Researcher: The target is a DUF1871 domain-containing protein from Bacillaceae: MEGSSSVSMQRKKEIVNKIINDWDPMGLIAMGAREDRYIVEIEQIVDGLYQTDTVDEFAARIKLCLDYSFSTDFSSITCLQVAVLIWEEVNE

The starting design is an 86-residue minibinder: SESIEEVLKEAIEEAKEAEKPSTPEELLEKMAEAAKKFLEAARKEGELDEYSEEEVILLMYRVGKKYSKKFAEGITFEEFKKRVLQ

A model of the two together, with the target as the first chain:
Amino acid sequence: MEGSSSVSMQRKKEIVNKIINDWDPMGLIAMGAREDRYIVEIEQIVDGLYQTDTVDEFAARIKLCLDYSFSTDFSSITCLQVAVLIWEEVNE
Amino acid sequence: SESIEEVLKEAIEEAKEAEKPSTPEELLEKMAEAAKKFLEAARKEGELDEYSEEEVILLMYRVGKKYSKKFAEGITFEEFKKRVLQ
Repeated sequence: MEGSSSVSMQRKKEIVNKIINDWDPMGLIAMGAREDRYIVEIEQIVDGLYQTDTVDEFAARIKLCLDYSFSTDFSSITCLQVAVLIWEEVNE
Repeated sequence: SESIEEVLKEAIEEAKEAEKPSTPEELLEKMAEAAKKFLEAARKEGELDEYSEEEVILLMYRVGKKYSKKFAEGITFEEFKKRVLQ
């Protein structure tokens, strides 16, 4: 990810954590789960920031992570929106 | 058929090549063509049941602005949307 080099790993974790929890992709936090419910997925998505070169690759990584974790088929558009949001925050 | 992911990859490649077109009209045409393909792929995959055409076009505009400074500085969202929907 071209713009991720200017922000620390800890800051990236904070950004992804906030965005994923605000999104609450499975509604689990809204139903009473703790704020660390998505921590495994958040860590994988942060890794994706370092392992991908473009926002489309990053969005695909997000979708792959969530599809696998929750045995479902997340919207490609939703995952791209999330990817773009993370990217913009990381490169702010 | 071409997936959303494949069309998006092509769109990003086109945005990166946008530094090469010599005129604003050429740039608008290329970027809008890529977004039309993305919108059609989204329609085929059922994404327009949840997202409006405008929402998808806006997403493509944001991606385009990331990869092309000429696009970001030279083309408004309304111009882009109008061209995509023609």

Where do they meet?

Modeller: On a mostly helical patch of the target, where Val55, Ile77, Leu80, Val84 and Trp87 offer nonpolar surface alongside polar Asp56, Ser75, Ser76, Thr78, Gln81 and Glu88. Every structure and binding outcome here comes from computation rather than experiment. Each variant is compared with the reference, the best design so far, and only improvements carry forward.

Researcher: After L8D+Y67R, how well does the binder bind?

Modeller: Far less well, by prediction, with no reliable placement on the target. Leu8 in helix 1 lies against the target's Asp56 and Leu80, while Tyr67 in helix 3 meets its Val55 and Trp87. Aspartate could repel Asp56, but neither mutation is isolated.

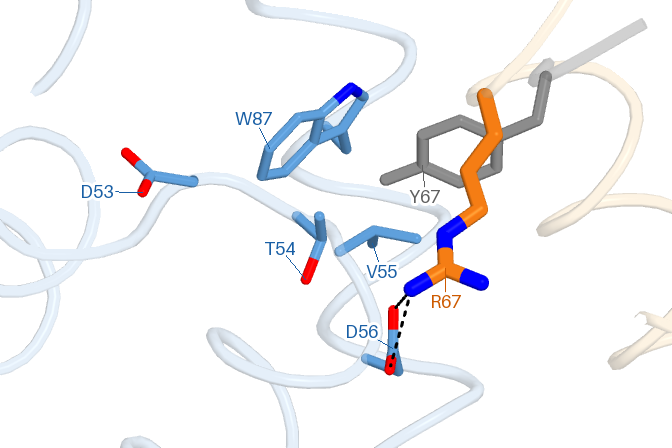
Y67R near target Val55 and Trp87, with the old side chain gray, the new one orange and target residues blue. In every panel, a dashed line is a polar contact in that particular model; the description keeps to bonds found in a majority of the models.

Researcher: Does A41E+A42L+R62K affect binding?

Modeller: It seems to: predicted binding weakens sharply, leaving the pose uncertain. In helix 2, Ala41 has no lasting target contact and Ala42 only grazes the target's Ile77. Arg62 in helix 3 touches target Val84 and forms a salt bridge with Glu88. Enlarging the alanines might disturb the binder's own packing.

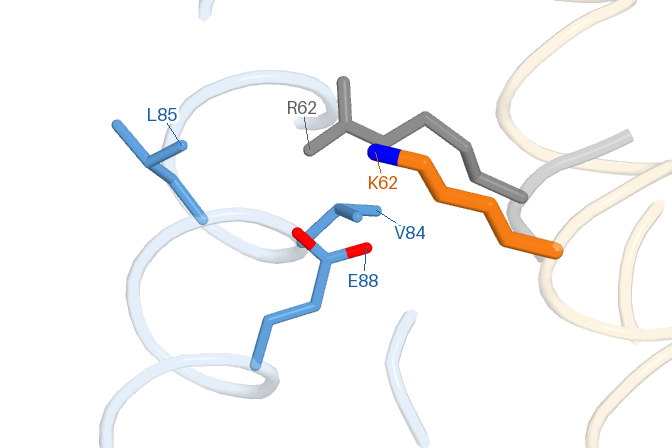
R62K laid onto the reference pose, near target Val84 and Glu88.

Researcher: What happens to affinity with R62K+K66R?

Modeller: Predicted affinity holds steady, so the reference stays. Both helix 3 mutations preserve positive charge. Lys62 still reaches the target's Val84 and pairs with Glu88, and Arg66 rests on target Trp87 as lysine does.

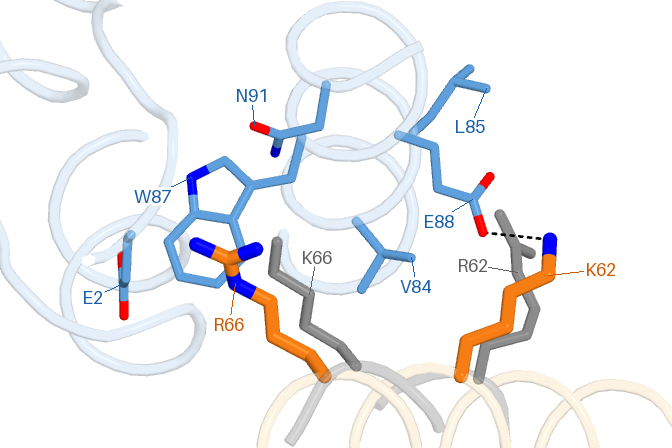
R62K+K66R beside target Val84, Trp87 and Glu88.

Researcher: Does E5K+L8M+K66R favour or disfavour binding?

Modeller: It strongly disfavours modelled binding, and no dependable complex emerges. Lysine reverses the charge of Glu5, which hydrogen-bonds to target Ser76, and methionine replaces the branched Leu8 beside target Leu80. Since K66R is tolerated in the previous variant, the helix 1 pair looks likelier to be responsible.

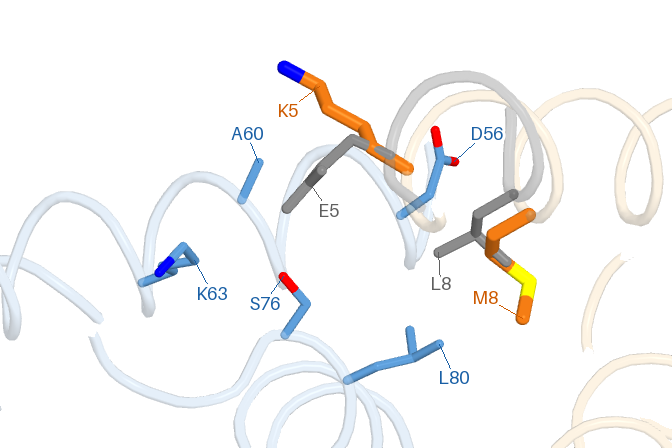
E5K+L8M near target Asp56, Ser76 and Leu80.

Researcher: Is E5N+Y51F+V63M expected to keep, gain or lose binding?

Modeller: It is expected to lose a great deal. The mutations alter Glu5 at target Ser76, remove the hydroxyl from loop residue Tyr51, which hydrogen-bonds to target Thr78 and Gln81, and lengthen Val63 beside target Val55. Without a trustworthy pose, the cause stays open.

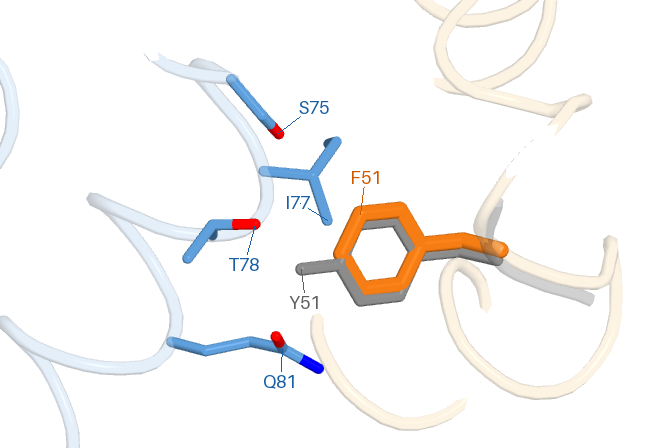
Y51F near target Ile77, Thr78 and Gln81.

Researcher: Is Y51L+R62K an improvement or a regression?

Modeller: A large predicted regression, with no settled binding arrangement. Lys62 can keep the salt bridge, so suspicion falls on Leu51. It cannot make tyrosine's hydrogen bonds and may fit differently against target Ile77.

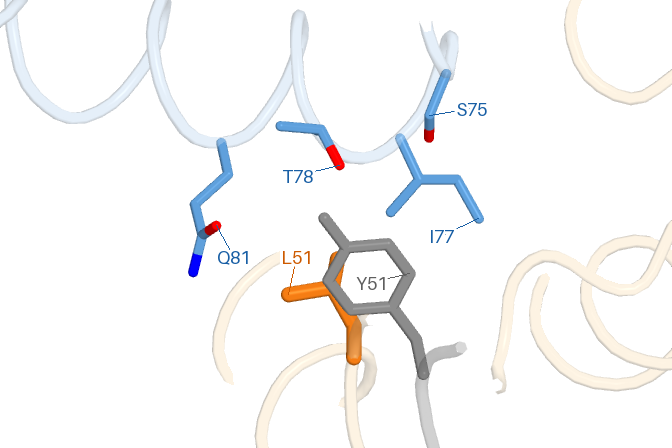
Y51L near target Ile77, Thr78 and Gln81.

Researcher: How well does the binder bind after E45T+E47H+Y67R?

Modeller: Far less well in the prediction, which cannot place it reliably. Glu45 in helix 2 has no regular target partner, but loop residue Glu47 hydrogen-bonds to the target's Ser75 and Ser76 backbone. Y67R again brings charge towards target Val55, a possible cost that these combined mutations cannot establish.

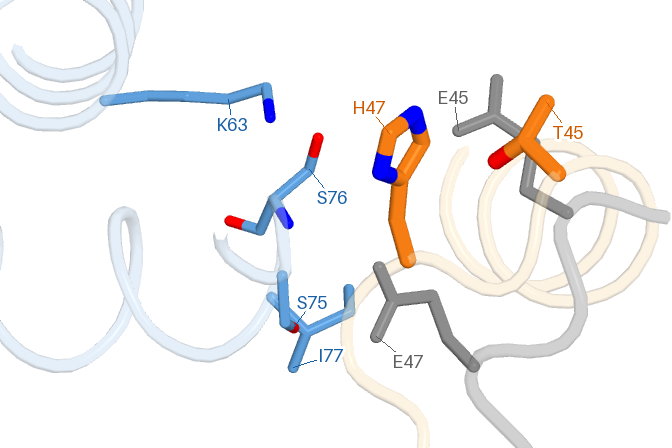
E45T+E47H laid onto the reference pose, near target Ser75, Ser76 and Ile77.

Researcher: Tell me whether V63I affects binding.

Modeller: It seems to: predicted binding improves, and this becomes the reference. Val63 in helix 3 touches only the target's Val55, whereas isoleucine also reaches Leu80 and Val84. Its extra carbon probably fills space between these nonpolar residues while preserving valine's branching near the backbone.

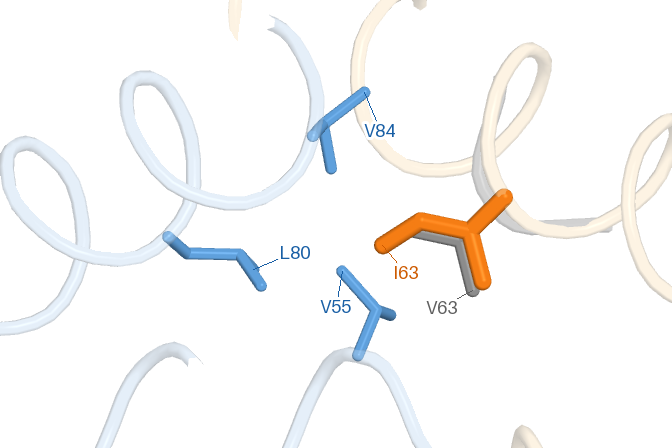
V63I among target Val55, Leu80 and Val84.

Researcher: What does D49E do to affinity?

Modeller: Computed affinity holds steady, and Asp49 stays. This loop position keeps its negative charge, and neither side chain consistently touches the target.

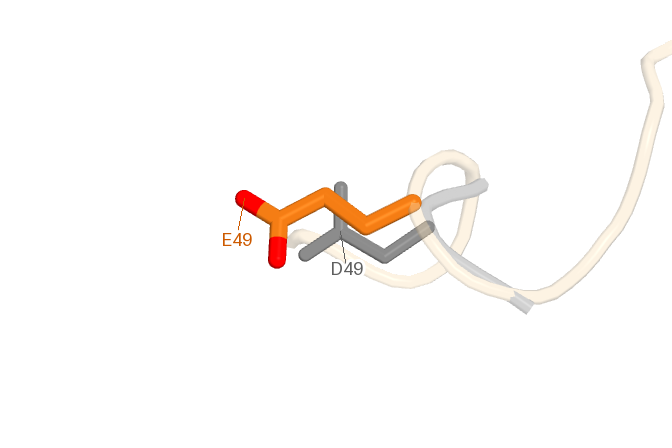
D49E, with no target residue close enough to draw.

Researcher: Is Y51E+R62K+Y67F favourable for binding?

Modeller: It is predicted to be highly unfavourable, with no convincing pose. Glu51 would put charge where a ring covers target Ile77, which seems costly. However, the mutations also alter Arg62's salt bridge and remove the hydroxyl from Tyr67, which hydrogen-bonds to the target's Val55 backbone.

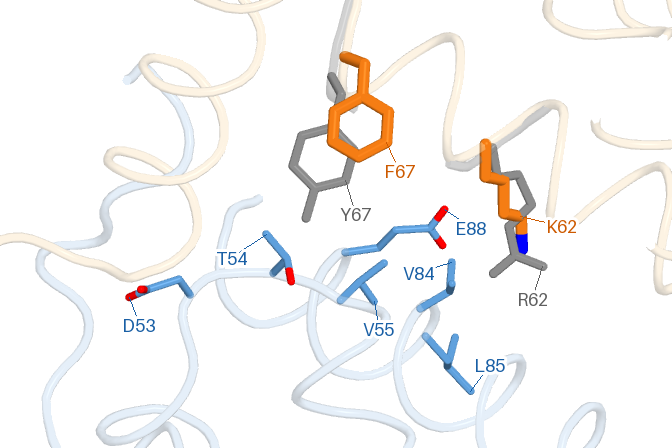
R62K+Y67F laid onto the reference pose, near target Val55, Val84 and Glu88.

Researcher: Should R62H keep, gain or lose binding?

Modeller: It is expected to lose heavily, and its placement becomes uncertain. Histidine is shorter than arginine or lysine and mostly uncharged, so it probably cannot sustain the salt bridge to target Glu88. Here one mutation is enough for the drop.

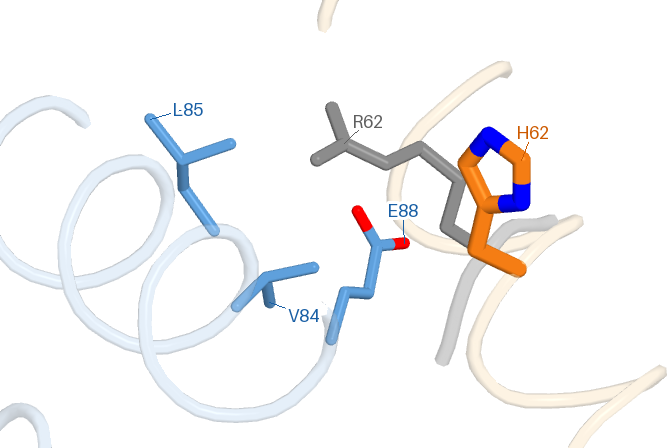
R62H laid onto the reference pose, near target Val84 and Glu88.

Researcher: Does Y51F+K66I improve on the reference or fall behind?

Modeller: It is a predicted improvement, and both mutations carry forward. Phe51 gives up the hydrogen bond to the target's Thr78 but lies against Ile77, Thr78 and Gln81. Ile66 replaces lysine on target Trp87, and Tyr67 gains contact with target Thr54. Better nonpolar packing is plausible, though neither mutation earns sole credit. Evidently Phe51, present in an earlier losing variant, can be accommodated.

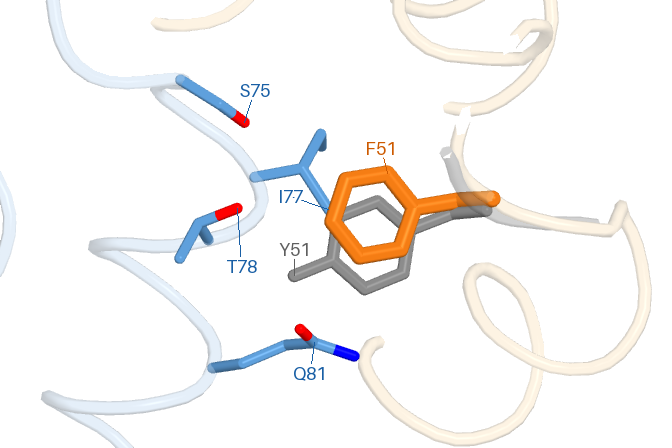
Y51F beside target Ile77, Thr78 and Gln81.

Researcher: How well does this reference bind after D49E?

Modeller: About as well as before, by prediction. The longer acid still finds no stable partner on the target, and it is not retained.

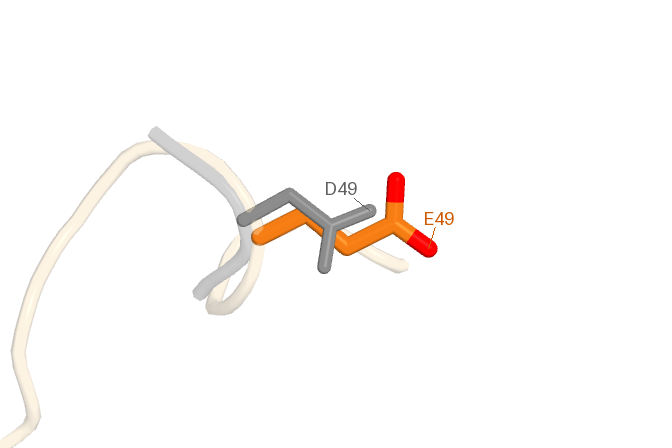
D49E, with no target residue near enough to show.

Researcher: Does I4F+P21N+S68N change binding?

Modeller: It appears to: modelled binding improves, and all three join the reference. Phe4 in helix 1 offers a broader surface to the target's Ser76 and Ile77, which Ile4 also contacts. Binder Leu59 gains contact with Ile77, while Glu5 loses its hydrogen bond to Ser76. Loop positions 21 and 68 make no lasting target contact before or after, so Phe4 is the simplest explanation, but the asparagines could act indirectly.

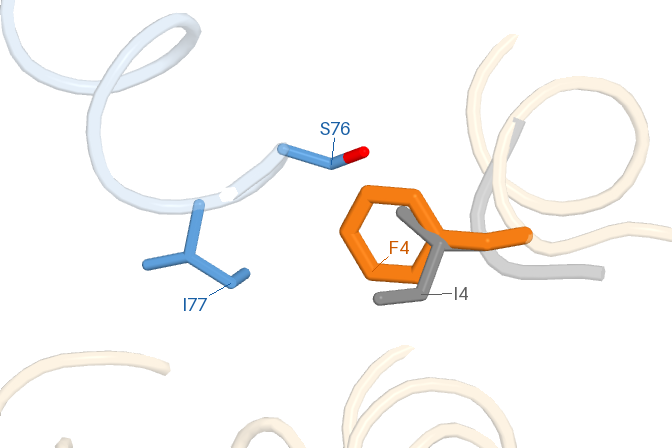
I4F beside target Ser76 and Ile77.

Researcher: What happens to affinity when F4L+E47Y+I66G is introduced?

Modeller: Predicted affinity falls. Leu4 keeps target Ile77 but loses Ser76, Tyr47 bonds to target Ser76 but not Ser75, and Gly66 has no side chain to cover target Trp87. Binder Leu59 also leaves Ile77. Reduced packing may explain the decline, though the contributions cannot be separated.

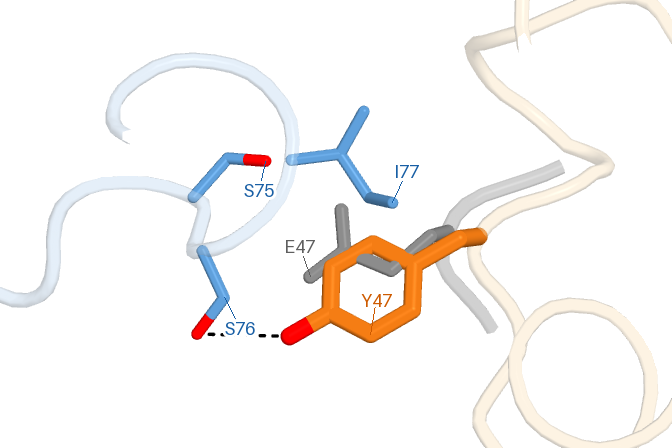
E47Y beside target Ser75, Ser76 and Ile77.

Researcher: Does E47R favour or disfavour binding?

Modeller: Neither, as modelled, so Glu47 stays. Arginine hydrogen-bonds to the target's Ser76 while giving up Ser75 and Ile77. Binder Phe38 and Leu59 also lose touch with target Leu80 and Ile77, respectively. The contacts do not explain why this costs so little, but negative charge appears optional here.

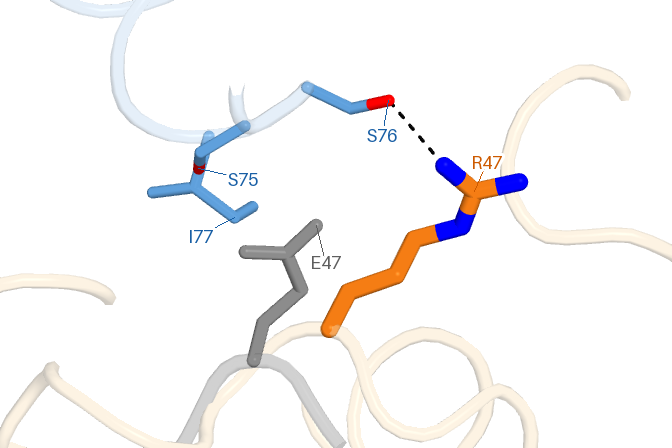
E47R beside target Ser75, Ser76 and Ile77.

Researcher: Would F51V+Y67N keep, gain or lose binding?

Modeller: It is expected to keep it, leaving the reference unchanged. Val51 retains only target Ile77, Asn67 loses tyrosine's contacts with target Thr54 and Val55, and binder Leu59 separates from Ile77. Those losses leave the outcome unexplained, but neither ring seems indispensable in this background.

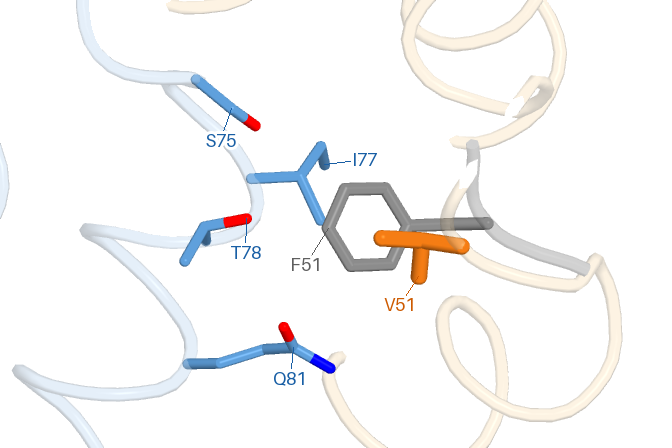
F51V near target Ile77, Thr78 and Gln81.

Researcher: In terms of binding, is F38V+F51Y an improvement or a regression?

Modeller: A large computed regression. Phe38 in helix 2 spans the target's Ile77 and Leu80, and valine reaches neither. Binder Leu59 loses Ile77 too. Tyr51 and Glu5 regain hydrogen bonds to target Thr78 and Ser76, respectively, without rescuing the variant. A gap at position 38 is a plausible cause, although Tyr51 also undoes part of an earlier improving pair.

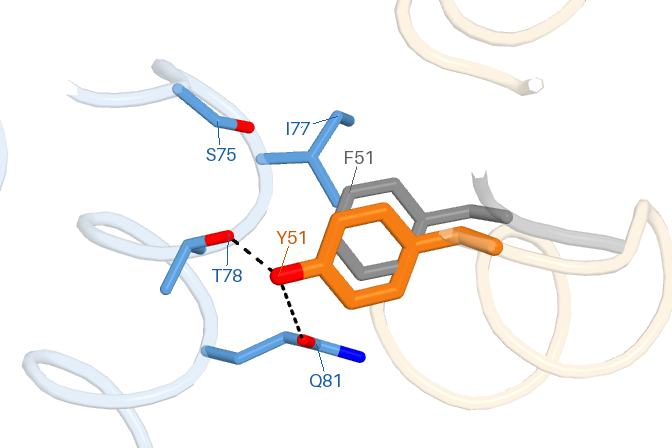
F51Y beside target Ile77, Thr78 and Gln81.

Researcher: Which design is best overall?

Modeller: The one carrying I4F+P21N+Y51F+V63I+K66I+S68N, which has a confidently modelled interface and is predicted to bind far better than the start: SESFEEVLKEAIEEAKEAEKNSTPEELLEKMAEAAKKFLEAARKEGELDEFSEEEVILLMYRIGKIYNKKFAEGITFEEFKKRVLQ

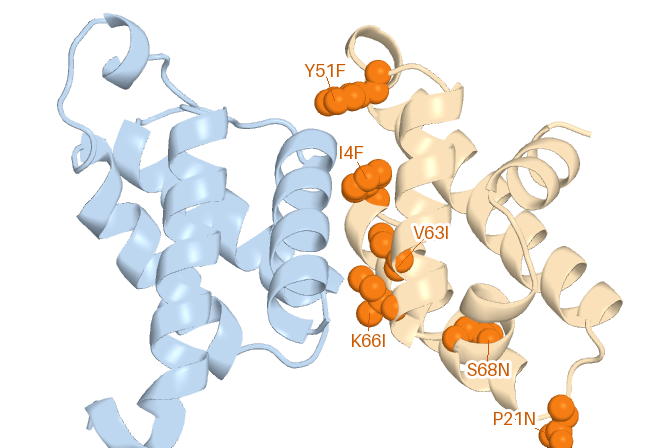
The final complex, with the target pale blue, the binder pale orange and side chains that differ from the start as orange spheres.

Researcher: What does this target want from a binder?

Modeller: The predictions favour nonpolar coverage of the target's Val55, Ile77, Leu80, Val84 and Trp87, supplied by binder Phe4, Leu8, Phe38, Phe51, Leu59, Ile63 and Ile66. Ile63 is the only gain isolated to one mutation. They also favour a long, positive side chain at binder position 62, facing target Glu88.

Other binder positions allow some latitude: 47 accepts glutamate or arginine bonding to target Ser76, and Val51 with Asn67 is tolerated in the best design. The predictions argue against histidine at 62 and, less certainly because the mutations come in groups, against shrinking Phe38, glycine at 66, or charge at 8, 51 or 67.